Q: The target is cytochrome b-c1 complex subunit 6 from Rhabditida: MSSHKEEPLEADVDQLTQYRERCADHVTEFKSILDECNDRVNSRSNTEETCHQEMADYVHHLDHCAMPKAFASLK

The starting antibody Fv, numbered sequentially along each chain, is: VH: EVQLVQSGAEVKKPGSSVKVSCKASGYTLSYMFMHWVRQAPGQSLEWIGYIYPAFDATDYNQKFKNRATLTVDNPTNTAYMELSSLRSEDTAFYYCVNTAGWPYYWGQGTLVTVSS VL: DIQLTQSPSTLSASVGDRVTITCRASESLYLFGENYLTWFQQKPGKAPKLLMYAASNLASGVPSRFSGSGSGTEFTLTISSLQPDDFATYYCQQDLTLAWSFGQGTKVEVK

Structure prediction before any mutation:
């Protein structure tokens, strides 16, 4: 990751993916909500429910954890 | 270089619709949140909604939920905000704002004027 | 709905003054070890510009006379010695959730 300057439009997938994985334990509440939603939706064959909002909430907090760590590691 | 370039100013009549475009260059919109925010002249900023294209996730400020539609056209890397049933109080600068965590990238703004 | 209230709404100051702007949130913005509060600077006719993120981190290219502090529900933006380029309107914003909120703004103008 660059030391600062411009943020990548699409972060290096390997680097960002790695920091997102390290941050997953940091945002456990949202991961649990997402997992419960996925379990519910996947257990049903006739549902209009999706987990798009729960995923967005999870990614939102994951990115706040991951972006500072990815940015700092390039120094 | 990351840039968000919005469509030009529009003058609309009450009851009509407007569709503002926001084209990203230098990056792909799929993995970032695209928010839309407006600012009436001399007023504070007001959140309209967001779209996260990778998961097809959207949500809206309740004030706009029945009138605003946010979309992204992946082939052209362009986000759109459509606002219907326009009223004079919808006169404002409309901004697209891209984020992924802490970086914020703002479009230049699009003035939409609603007058009879 | 998280409400942000800035004070003062307008502030008259001279070059060289120390300027302090506060932002109060209706509920804590502290989660996962971080404060989800952002400061923007806006000049007439232009889009807002990122000034501070996570309450106390200076954005790239922003002069060091700007600093941010606070946690939870009370936050402060300080300009240690006001410069001519700093006459602008300042907004706090929360993104604890994807449903953003903005303070009403603080206009810093020439005394």

All structures and outcomes here are computed predictions, with nothing measured in a lab.

Rate VH Trp102Gln/VL Phe32Asn as a modification to binding.

A: Predicted neutral. VH Gln102 keeps the tryptophan's contact with target Pro68 but loses His64. VL Asn32 hydrogen-bonds to the backbone of target His26, giving up the phenylalanine's contacts with Val27, Phe30 and His61. The pose shifts, and VL Leu31 settles against target Phe30, perhaps compensating. The starting design remains the incumbent.

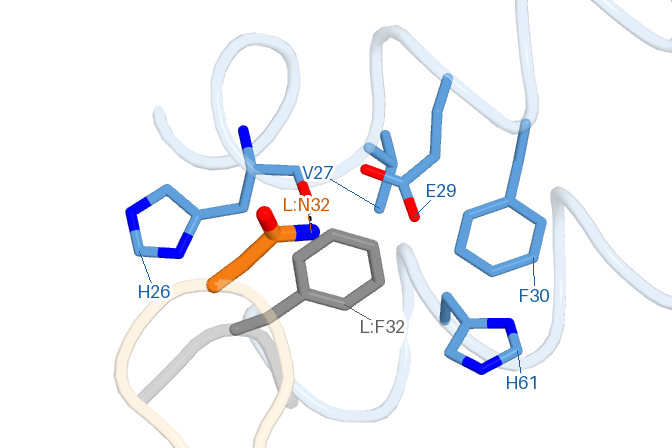
VL Phe32Asn near target His26 and Phe30, with the old side chain gray, the new one orange and target residues blue. Throughout, dashed lines are the polar contacts of just the one model drawn; a bond that most other predictions lack is treated as absent in the text.

Q: Is VH Tyr27Trp/VL Leu31Ile a gain or a loss?

A: Seemingly a wash in the prediction. VH Trp27 only grazes target Glu10, where tyrosine had no stable contact. VL Ile31, like leucine, brushes target Phe30 and His61, so little changes.

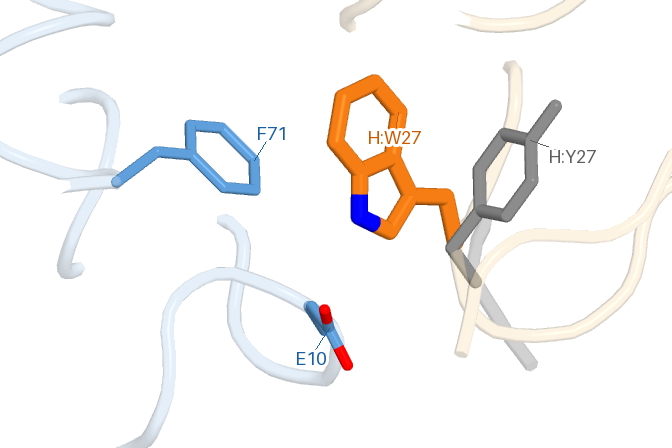
VH Tyr27Trp with target Glu10 and Phe71, the old binder overlaid on the new pose.

Q: Is VH Phe55Trp predicted to strengthen or weaken binding?

A: Neither; predicted binding stays about the same. This CDR-H2 position keeps its backbone hydrogen bond to target His52 and its contact with Met55. The larger ring trades target Val59 for His52, apparently an even exchange.

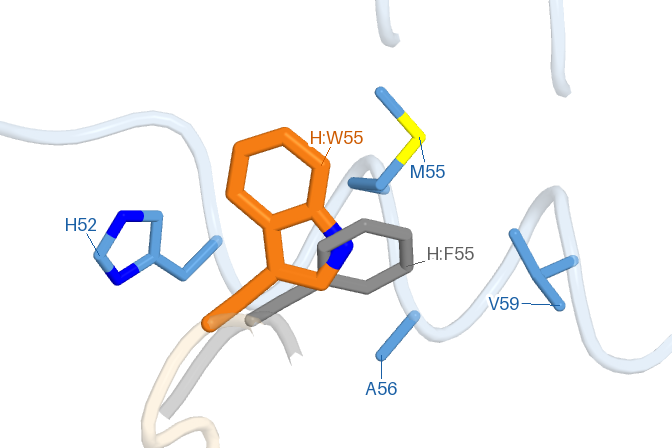
VH Phe55Trp beside target His52, Met55 and Val59.

Q: For VH Gly26Leu/VH Asp56Gln, which way does binding move?

A: No change is predicted. VH position 26 stays clear of the target. VH Gln56 loses the backbone hydrogen bond that aspartate made to target His52, which suggests that bond is dispensable, although a new contact between VH Trp102 and target Phe71 may offset it.

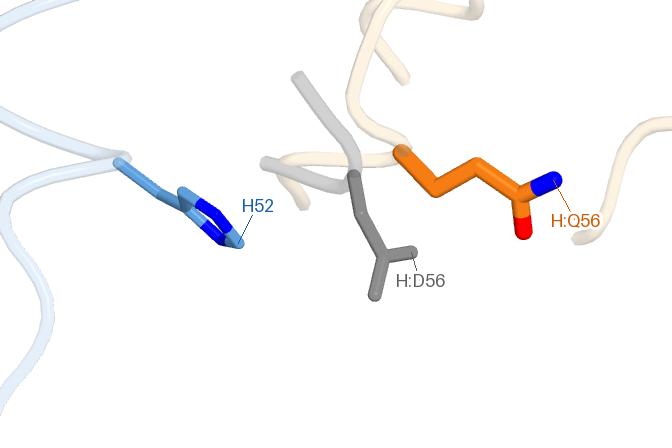
VH Asp56Gln with target His52.

Q: Rate VL Ser60Asn.

A: Most likely neutral, by the prediction. Neither serine nor asparagine at this CDR-L2 position makes lasting contact with the target.

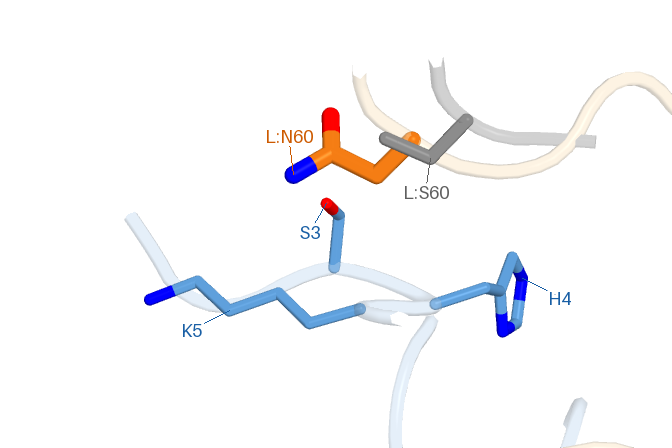
VL Ser60Asn with target Ser3, His4 and Lys5.

Q: Is VH Tyr27His/VL Phe32Asn a gain or a loss?

A: A predicted gain, and this mutant becomes the incumbent. VL Asn32 replaces the phenylalanine's contacts around target His26 and Phe30 with a hydrogen bond to Glu29, whose carboxylate suits an amide donor. VL Leu31 now rests against target Phe30. VH position 27 has no stable contact before or after, so the asparagine is the more visible explanation. Yet it brought no gain alongside VH Trp102Gln, and neither mutation is tested alone.

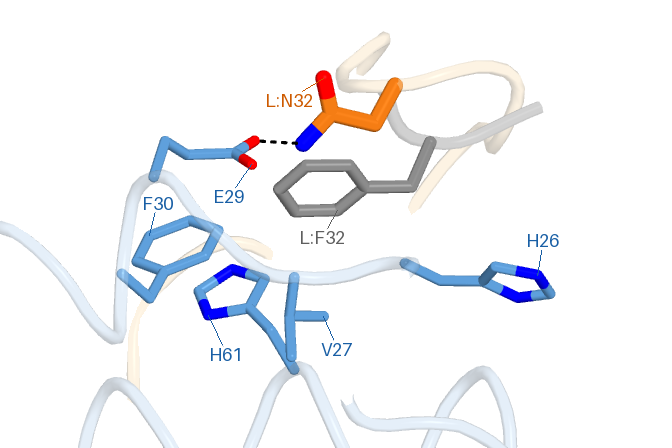
VL Phe32Asn near target His26, Glu29 and Phe30.

Q: Is VL Asp95Tyr/VL Leu98Gln predicted to strengthen or weaken binding?

A: Predicted to weaken it greatly. In the incumbent's CDR-L3, VL Asp95 hydrogen-bonds to target His64 and, through its backbone, to His60, while VL Leu98 lies against target Ala56 and His60. The mutant has no reliable modelled pose, so its contacts cannot be read. Replacing a small carboxylate with a bulky ring plausibly disrupts the histidine site, but the leucine's loss may also count.

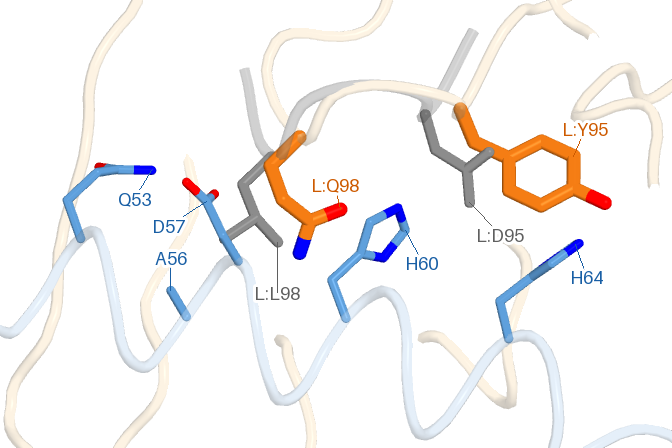
VL Asp95Tyr/VL Leu98Gln with target Ala56, His60 and His64.

Q: For VH Trp102Met/VL Leu98Asn, which way does binding move?

A: Neither way, as modelled. VH Met102 keeps target Pro68 and adds Phe71, both suited to a hydrophobic side chain. VL Asn98 gives up target Ala56 but hydrogen-bonds to His60. VL position 98 can thus be polar in this pairing, which casts more suspicion on VL Asp95Tyr in the previous mutant.

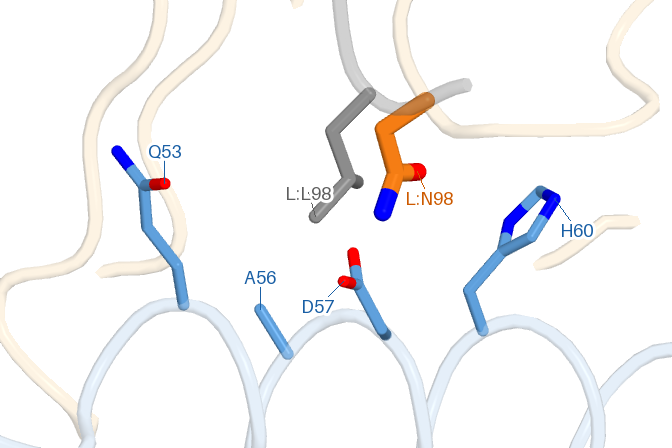
VL Leu98Asn near target Ala56 and His60.

Q: Rate VH Phe33Met.

A: Neutral is the prediction. The CDR-H1 phenylalanine covers target Ala56, Val59 and His60, whereas methionine only skims Ala56 and His60. New contacts may make up the difference, including VH Tyr52 against target Ala56 and a backbone hydrogen bond from VH Thr58 to target Gln53.

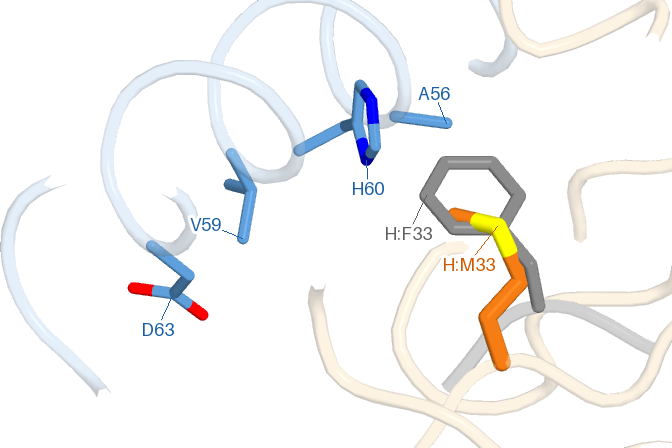
VH Phe33Met near target Ala56, Val59 and His60.

Q: Is VH Tyr31Trp/VH Phe33Pro a gain or a loss?

A: Seemingly neither, as computed. VH position 31 swaps a backbone hydrogen bond to target Arg20 for contact with Leu9, and VH Pro33 loses the phenylalanine's contacts. The pose shifts and CDR-H2 again picks up contacts, so the ring at VH position 33 looks replaceable.

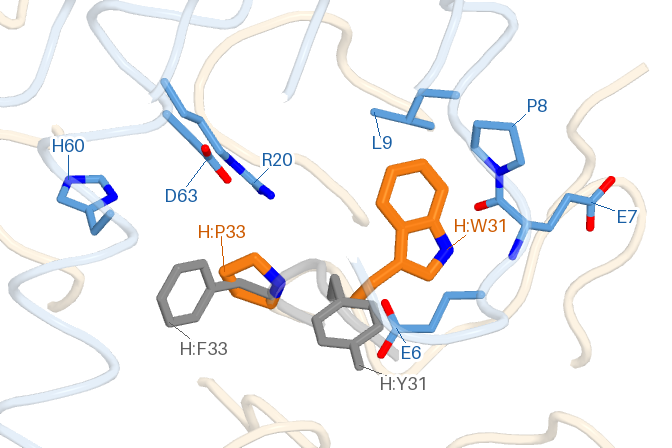
VH Tyr31Trp/VH Phe33Pro with target Leu9, Arg20 and His60.

Q: Is VH Phe55Ile/VH Gly101Arg predicted to strengthen or weaken binding?

A: Predicted to weaken it. VH Ile55 retains target His52 and Met55, losing only Ala56. In CDR-H3, VH Gly101 sat lightly against target Asp63, His64 and Met67, while arginine merely grazes Met67 and Phe71. It may be too long for that spot, though the two effects cannot be separated.

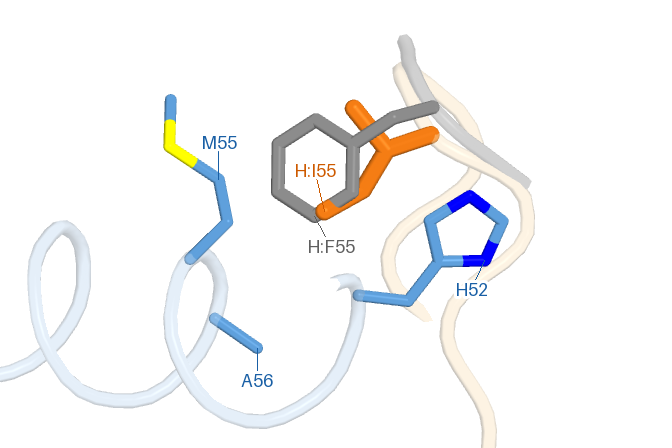
VH Phe55Ile beside target His52, Met55 and Ala56.

Q: For VH Gly101Arg/VL Thr97His, which way does binding move?

A: Downward, in the prediction. VH Arg101 leans on target Met67 but again leaves Asp63 and His64. VL His97, like threonine, only brushes target His60. Arginine is common to both weakened mutants, making it the likelier cause.

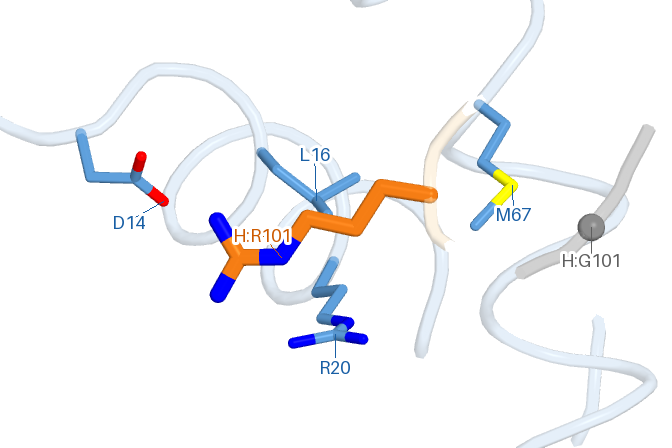
VH Gly101Arg with target Asp14, Leu16, Arg20 and Met67, the old binder overlaid on the new pose.

Q: Rate VH Gly101Ser/VH Trp102Phe.

A: Predicted beneficial, and both mutations join the incumbent. Where glycine made only glancing contact, VH Ser101 hydrogen-bonds to the side chain and backbone of target His60 and nestles against Asp63 and His64. A small hydroxyl seems to fit where arginine does not. VH Phe102 extends the tryptophan's contact with target Pro68 to Met67 and Phi71's aromatic ring. Either mutation, or both, could be responsible.

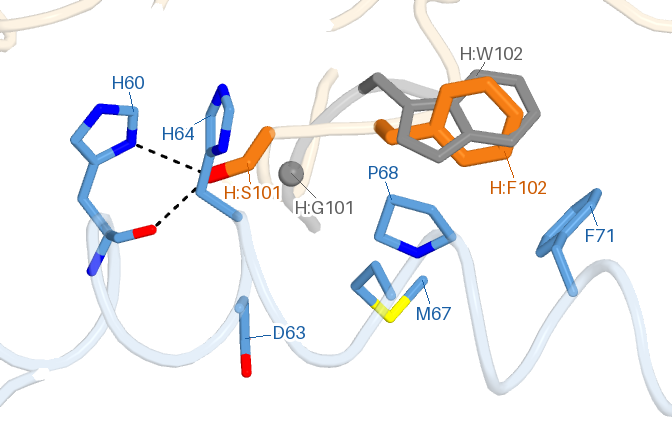
VH Gly101Ser/VH Trp102Phe with target His60, His64, Met67, Pro68 and Phe71.

Q: Is VH Tyr52Met/VL Tyr53Leu a gain or a loss?

A: A predicted loss. VH Tyr52 touched target Val59, and VL Tyr53, a framework residue, touched target Pro68. Neither replacement holds a contact, perhaps for lack of the ring's reach. VH Ser101 also loses its hydrogen bonds to target His60, so the damage may spread beyond the mutated sites.

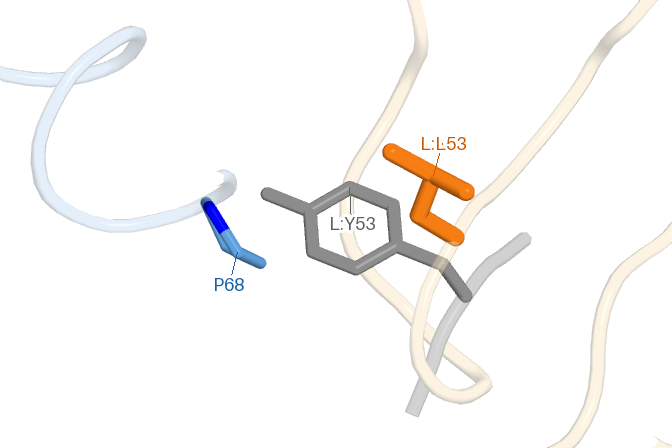
VL Tyr53Leu with target Pro68.

Q: Is VH Phe55Asn predicted to strengthen or weaken binding?

A: Predicted to strengthen it, making this the incumbent. Asparagine gives up target Met55 and Val59 but keeps the backbone hydrogen bond to His52 and adds one from its side chain to that residue's backbone. VH Phe33 takes up target Val59, and VH Tyr50 bonds to target Gln53. Since tryptophan was neutral here and isoleucine belonged to a weakened pair, a compact hydrogen-bonding group appears more useful than hydrophobic bulk.

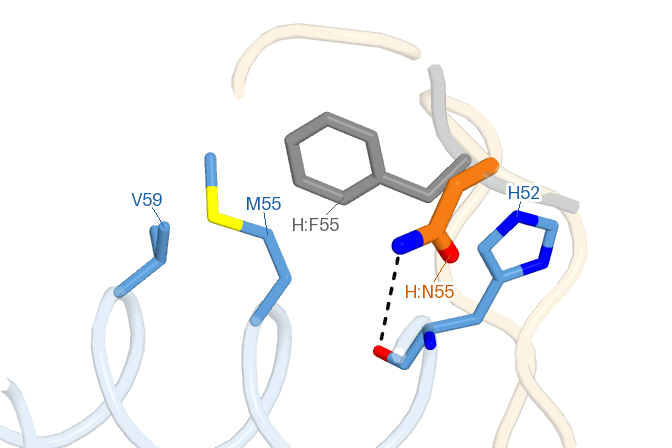
VH Phe55Asn beside target His52, Met55 and Val59.

Q: Which design is best overall, and what does this target want?

A: The best carries VH Tyr27His/Phe55Asn/Gly101Ser/Trp102Phe and VL Phe32Asn. It is predicted to bind far better than the start, with a confidently modelled interface: VH: EVQLVQSGAEVKKPGSSVKVSCKASGHTLSYMFMHWVRQAPGQSLEWIGYIYPANDATDYNQKFKNRATLTVDNPTNTAYMELSSLRSEDTAFYYCVNTASFPYYWGQGTLVTVSS VL: DIQLTQSPSTLSASVGDRVTITCRASESLYLNGENYLTWFQQKPGKAPKLLMYAASNLASGVPSRFSGSGSGTEFTLTISSLQPDDFATYYCQQDLTLAWSFGQGTKVEVK

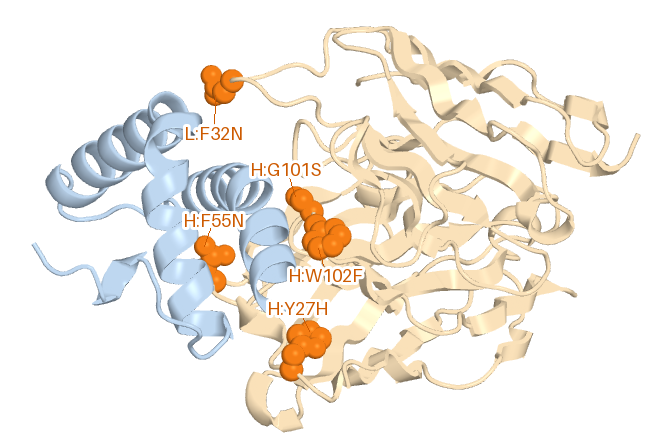
The final complex, target pale blue and binder pale orange, with side chains that differ from the start as orange spheres.

The predictions favor compact polar partners for the target's helical histidines: VL Asp95 at His60 and His64, VH Ser101 at His60, VH Asn55 at His52, and VL Asn32 at His26 and nearby Glu29. Of these, only VH Asn55 is tested alone.

They favor hydrophobic cover at target Pro68 and Phe71, supplied by VH Phe102 and, at Pro68, VL Tyr53, with VH Tyr52 against target Ala56 and Val59. VH position 33 and VL position 98 appear more forgiving.

They argue against arginine at VH position 101, replacing VH Tyr52 and VL Tyr53 together, and above all VL Asp95Tyr/Leu98Gln. Extra bulk at the fringe of the interface brings no predicted benefit.